# Nanobody design against a MarR family transcriptional regulator from Bacillales

Target sequence: MNLGFQDYISIKLHKTDLNLTNEIKSRLEPYNLAPEQNLIMMLLWEEDGLTQNQLAQKLNKDKTNVARMASNLEKKGFITRSLSIEDRRSLKLYLTEEGKQLGEKVIPIAEEFNDVVCNGITNEELMELERILNKMNKNVDQPK

Starting nanobody (both chains numbered sequentially): EVQLVESGGGLVQAGGSLRLSCVASGITDELDAMAWYRQPPGNERDWVATIYKERTWYADSVKGRFTVSRDNAKNTLYLQMNSLEPEDTATYYCWDLRRQIWGQGTLVTVSS

A model of the two together, with the target as the first chain:
């Protein structure tokens, strides 16, 4: 092998993701919100009434995973699900009042976390990182 | 670990009737958002009917002939199919809208 364990870019990204996830997890715990559930909530705070399918697409997650997270958020009282009357074949997720109020507390925490993560990193470096990540994603995408 | 198992399919002559069942196991709460789909041989799955809480909707091709119902005590979804036509030949699947899971399917063959 020409690469050692530390040389694989996928392993570096995975370890970085784990570190970031562990940090945000501790910051979200007081609010009864798991990191992956928070991703659904952040999308809903931007645009309420997204379908489970739309959420799966935006998060690059399978529909069953999103359905399970939605069920957990509903049990916690942060969202409700109701039938899309337009197509009668999908459920839309809507914020409850408690879910809306959660955003007032969590969004600032997410913003502060982003500031910590980006400390000492220039806008140019962040733009280049995004370009590189997009290229990596494109390289492993399979045609349908 | 919720599982859906359909039954009640079979061979029937045109004009006949069948009642399909979909039994849900491993559930601890509601079956209040369910649907039936069907997949004709060599074709895509087509929506047949939805039941959401106390309301039902049907595809135009089955309206008036098919009735969806639910028995919460048995965790079972039903599809009553009357006045069957050869075009109704398909594998029928139940679909749980909340959990995003399919059953395994049951074959209905309608002969002329």

All structures here are computer models, and every effect on binding is predicted from them rather than measured.

## 1. Q100H

Due to Q100H, the predicted interaction is undermined. In the binder's CDR3, Q100 rests against target K63 and A67. Histidine keeps K63 and adds a backbone hydrogen bond to target T64, but loses A67, a contact the new bond apparently cannot replace. The starting design remains the parent.

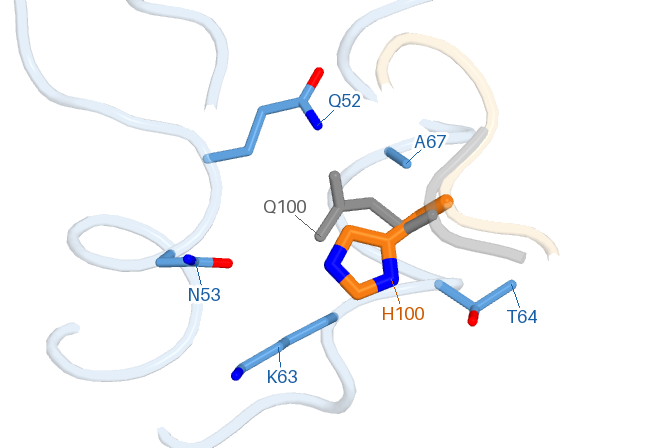
Q100H beside target K63, T64 and A67, with the old side chain gray, the new one orange and target residues blue. These views use one predicted model apiece and draw its polar contacts as dashes; the description keeps to bonds found in a majority of the models.

## 2. T50R, Y52N, W57Q

With T50R, Y52N and W57Q in place, the target is predicted to be engaged far worse than by the parent. All three original CDR2 residues touch target L83, and T50 also hydrogen-bonds to the backbone of target R88. The variant has no reliable pose. Surrounding a leucine with polar groups may be costly, but no single swap can be blamed.

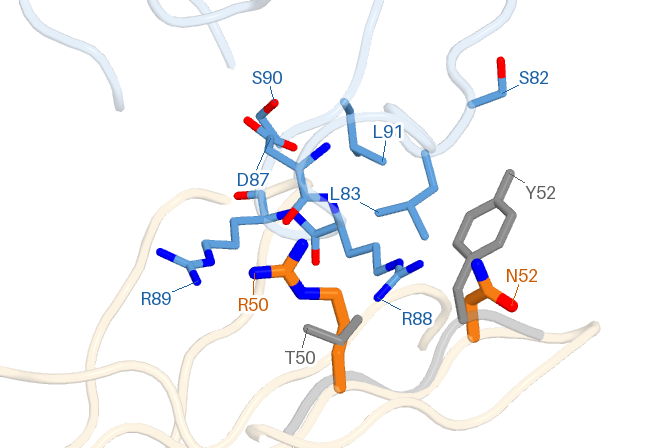
T50R and Y52N overlaid on the parent's pose, near target S82, L83, R88 and L91.

## 3. T50V, L97W, R98K

With T50V, L97W and R98K, the modelled association seems to deteriorate sharply. In the parent, binder L97 lies against target R89, S90 and L91, while binder R98 forms a salt bridge with target E74. The variant cannot be placed with confidence. The lost threonine hydroxyl, the bulky tryptophan and the shorter lysine could each contribute.

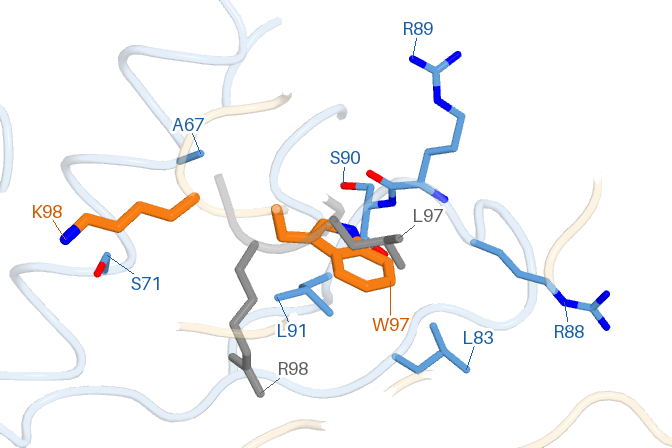
L97W and R98K near target R89, S90 and L91.

## 4. Y52I

Our model estimates that Y52I greatly diminishes binding. Binder Y52 covers target S82, L83 and L91, whereas the isoleucine variant finds no convincing pose. Hydrophobicity alone seems insufficient here, and this stretch of target strand probably suits a broad, flat ring.

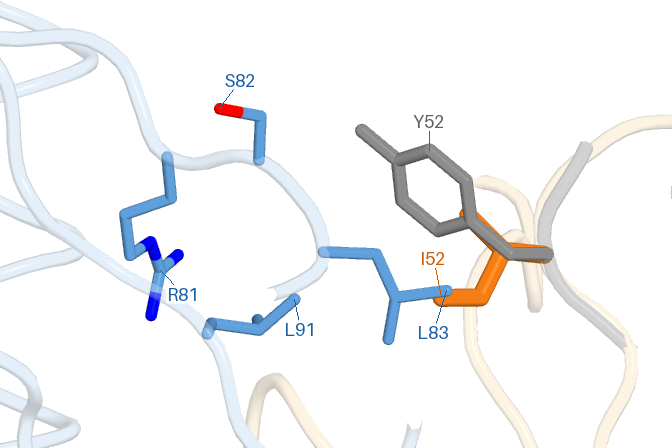
Y52I overlaid on the parent's pose, near target S82, L83 and L91.

## 5. D29R, Y52F, Q100E

After D29R, Y52F and Q100E, the predicted interaction is essentially undisturbed. Binder position 29, in CDR1, makes no lasting contact either way. F52 keeps all of the tyrosine's partners, suggesting that the hydroxyl is dispensable. E100 retains target K63 and A67 and hydrogen-bonds to target Q52, while binder R98 gains packing against target R81. The parent is kept.

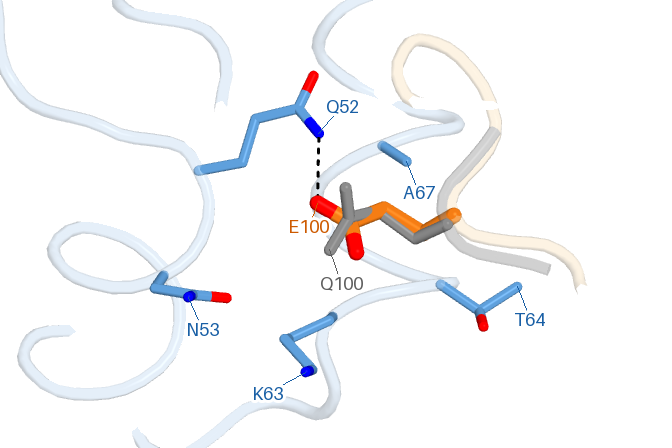
Q100E near target Q52, K63 and A67.

## 6. E30D, Y52W, Q100M

With E30D, Y52W and Q100M in place, the target is predicted to be engaged better than by the parent. Binder residue 30 has no stable contact before or after. W52 presents a larger ring to target S82, L83 and L91. The flexible M100 keeps target K63 and A67 and also reaches Q52 and N53, and binder R98 again settles against target R81. Fuller packing is a plausible cause, though the credit cannot be divided. All three swaps enter the new parent.

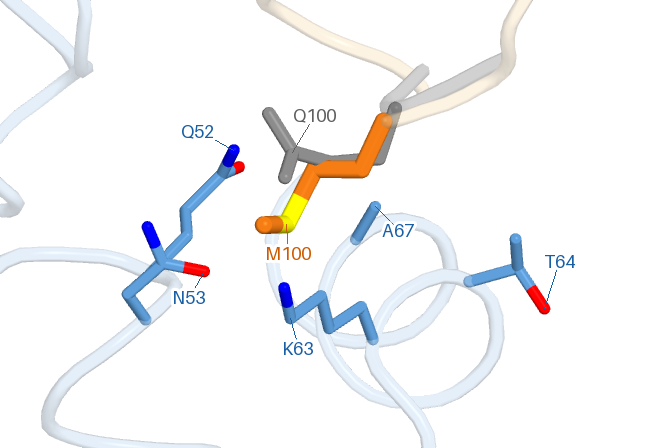
Q100M among target Q52, N53, K63 and A67.

## 7. W52E

With W52E, the modelled association seems to deteriorate severely. Glutamate still touches target L83 and hydrogen-bonds to its backbone, but gives up S82 and L91. A charged group appears to be a poor substitute for a ring beside these leucines.

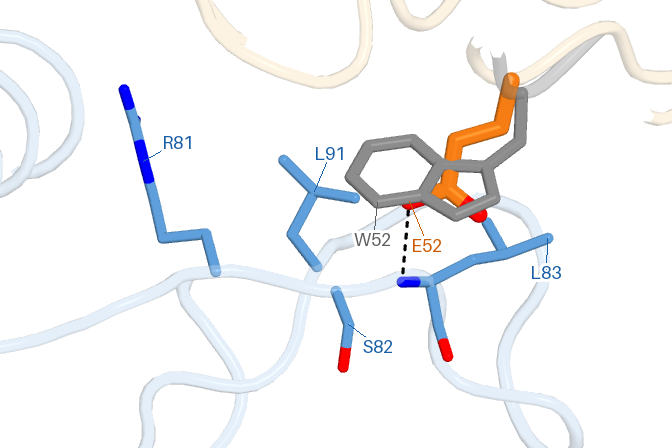
W52E beside target S82, L83 and L91.

## 8. R98S

Our model estimates that R98S diminishes binding. Serine keeps the backbone hydrogen bond to target R81, but loses the salt bridge to E74 and the packing on R81 and L91. Elsewhere, binder D29 pairs with target K75, binder A33 meets target L91, and binder W47 meets target R88. These gains do not compensate, so the arginine seems worth keeping despite the like charge of target R81 nearby.

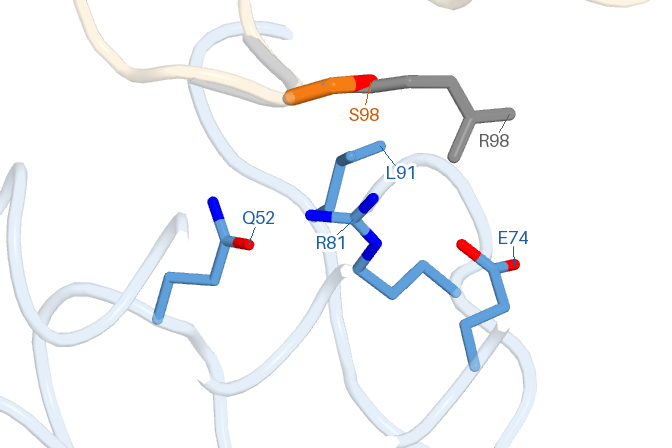
R98S near target E74, R81 and L91.

## 9. M100V

Due to M100V, the predicted interaction is undermined. Methionine spans target Q52, N53, K63 and A67, while valine touches only A67. The short, branched side chain probably lacks the reach this helical surface needs.

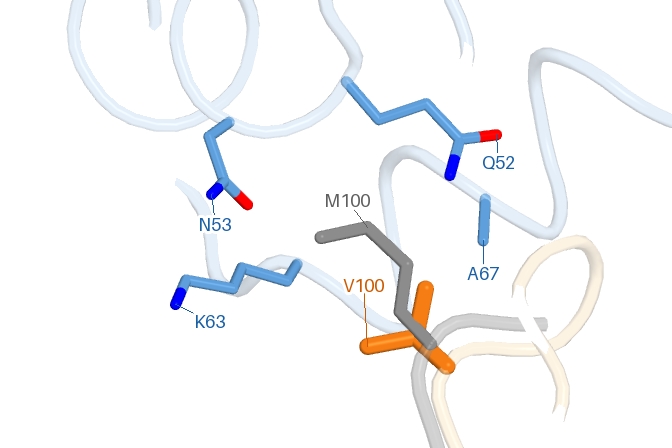
M100V near target Q52, N53, K63 and A67.

## 10. W95F

With W95F in place, the target is predicted to be engaged better than by the parent. W95, at the base of the binder's CDR3, only grazes target R89, and F95 has no consistent target contact. Framework residue W47 gains packing against target R88, so the smaller ring may help indirectly by letting its neighbours settle. This variant becomes the parent.

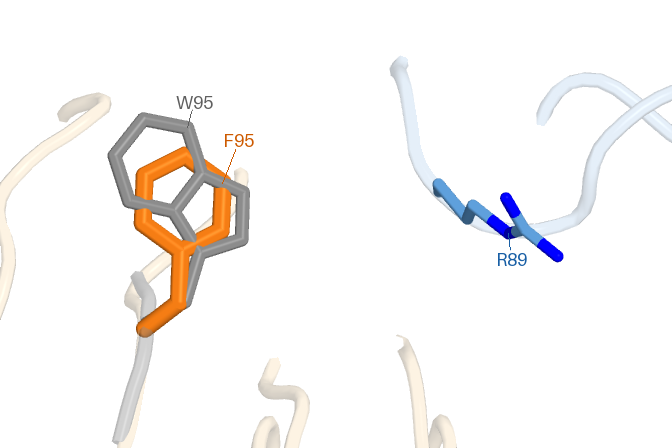
W95F near target R89.

## 11. M100N

With M100N, the modelled association seems to deteriorate. Asparagine keeps target K63 and hydrogen-bonds to T64, including through the backbone, but leaves Q52 and A67. As with histidine, bonding to T64 does not appear to repay the lost packing.

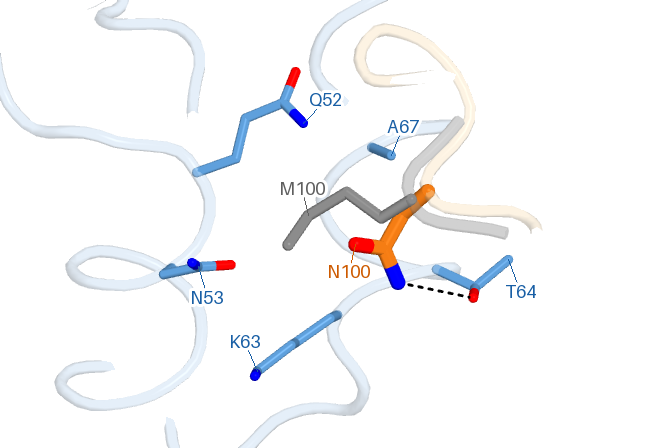
M100N near target Q52, K63, T64 and A67.

## 12. F95Y, L97V, R99D

Our model estimates that F95Y, L97V and R99D together diminish binding. Y95 brushes target R89, and binder position 99 only skims target T64 and A67 with either charge. V97 keeps the backbone bond to target Q52 and the packing on S90 and L91, but no longer reaches R89. Binder R98 gains a backbone bond to target Q52, while W47 loses target R88. Thinner coverage of this target loop may explain the decline.

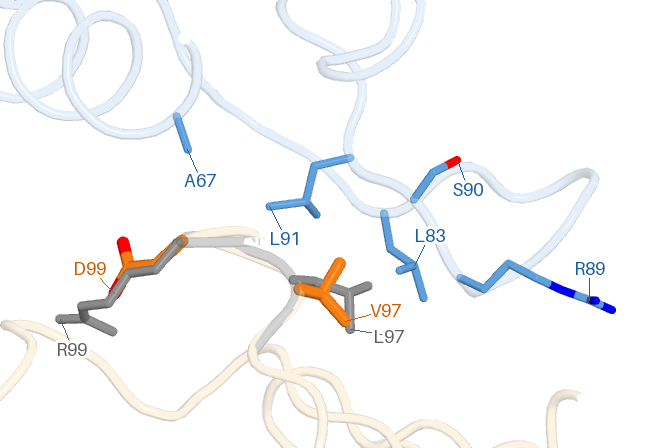
L97V and R99D near target A67, R89, S90 and L91.

## 13. W52R, W57Y, M100N

Due to W52R, W57Y and M100N, the predicted interaction is badly undermined. No trustworthy pose emerges. The swaps replace both binder tryptophans that lie on target L83 and shorten residue 100. M100N is unfavorable alone, and a charge at position 52 may add to the cost.

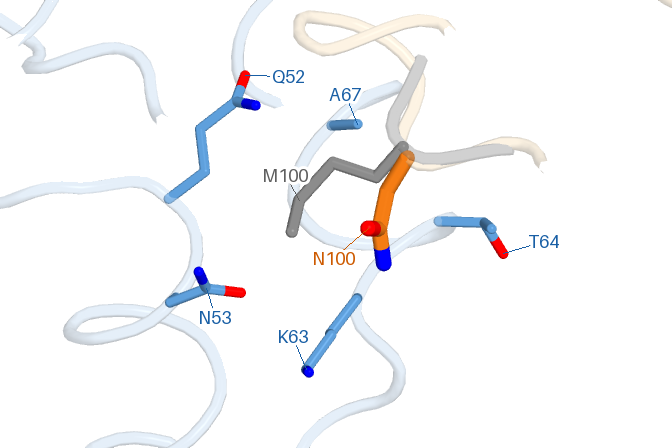
M100N overlaid on the parent's pose, near target Q52, K63, T64 and A67.

## 14. F95I

With F95I in place, the target is predicted to be engaged far worse than by the parent. Neither residue holds a target contact, yet binder L97 loses target S90 and binder M100 loses target Q52. An aromatic ring here may support the shape of CDR3, although the contacts alone do not explain so large a drop.

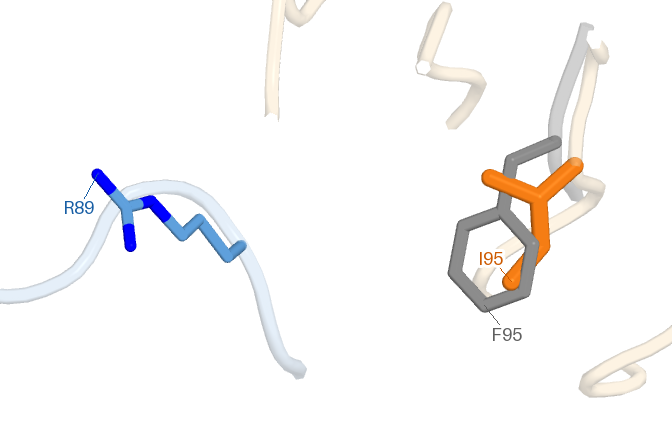
F95I near target R89.

## 15. W52L, W57I, M100Q

With W52L, W57I and M100Q, the modelled association seems to deteriorate sharply. The variant's position on the target is uncertain. Glutamine at 100 is workable in the starting design, so suspicion falls mainly on the loss of the two CDR2 rings, which cover target S82, L83, R88 and L91 between them.

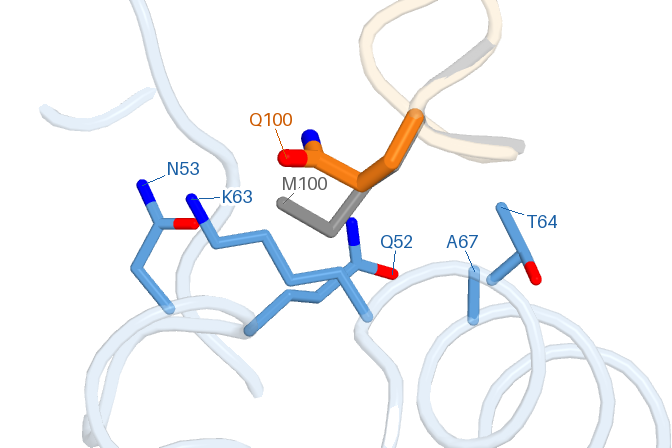
M100Q overlaid on the parent's pose, near target Q52, K63 and A67.

## 16. T50V, L97T, R99K

Our model estimates that T50V, L97T and R99K greatly diminish binding. No dependable pose results. Valine lacks the hydroxyl with which binder T50 can bond to the target's R88 backbone, and threonine offers target R89, S90 and L91 less nonpolar surface than L97 does. Either could matter more than the mild change at peripheral position 99, but none is tested alone.

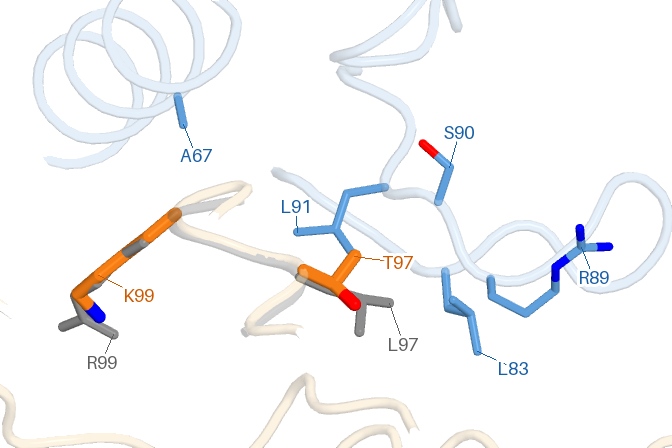
L97T and R99K near target A67, R89, S90 and L91.

## 17. W52Y, L97Y, M100D

Due to W52Y, L97Y and M100D, the predicted interaction is heavily undermined. Y52 gains a hydrogen bond to the target's R81 backbone but loses L91. D100 bonds to target T64 through the backbone but loses Q52 and A67. Y97 leaves target S90, spreads onto L83 and R88, and bonds to the R88 backbone. Binder T50 loses that same bond and its L83 contact, and binder W47 loses target R89. The larger residue at 97 may be displacing its neighbours.

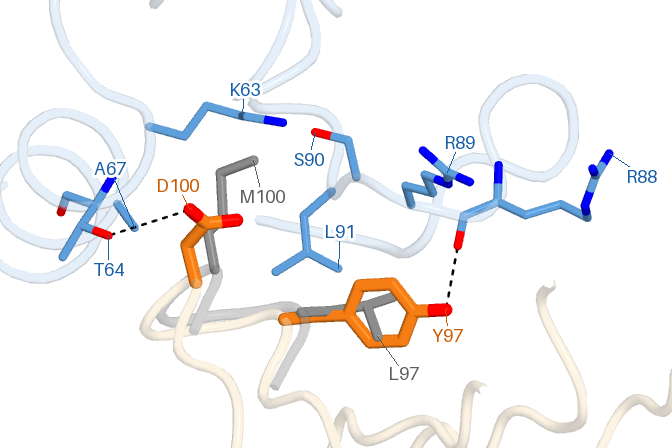
L97Y and M100D near target K63, T64, A67 and R88 to L91.

## What this target wants from a binder

The best design is variant 10, which carries E30D, Y52W, W95F and Q100M. It is predicted to bind better than the starting nanobody, with moderate confidence in the modelled interface.

Final sequence: EVQLVESGGGLVQAGGSLRLSCVASGITDDLDAMAWYRQPPGNERDWVATIWKERTWYADSVKGRFTVSRDNAKNTLYLQMNSLEPEDTATYYCFDLRRMIWGQGTLVTVSS

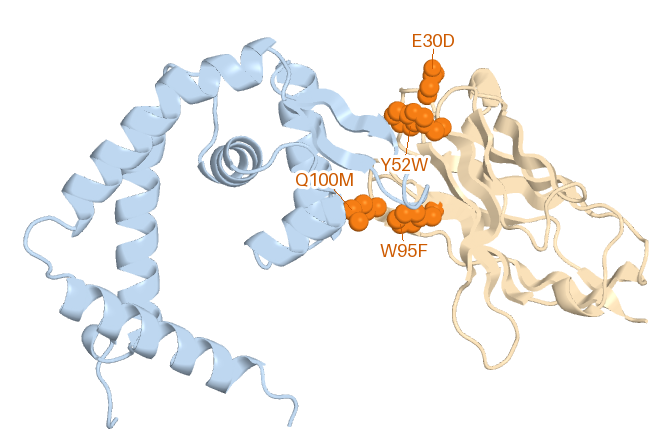
The final complex, with the target pale blue, the binder pale orange and the side chains changed by E30D, Y52W, W95F and Q100M as orange spheres.

The predictions favor an aromatic ring at binder position 52, over target S82, L83 and L91, with tryptophan in the best design. They favor arginine at 98 to pair with target E74, and a long, flexible residue such as methionine at 100 to span target Q52, K63 and A67. Phenylalanine is preferred at 95, probably as structural support.

Binder W47, T50, W57 and L97 hold the target's R88 to S90 loop and the flanking leucines. W47 is never swapped, and the other three change only in combinations, all unfavorable, so keeping them is the cautious choice.

The predictions weigh against aliphatic or charged residues at 52, isoleucine at 95, serine at 98 and short side chains at 100. Above all, they disfavor trading broad packing for an extra hydrogen bond.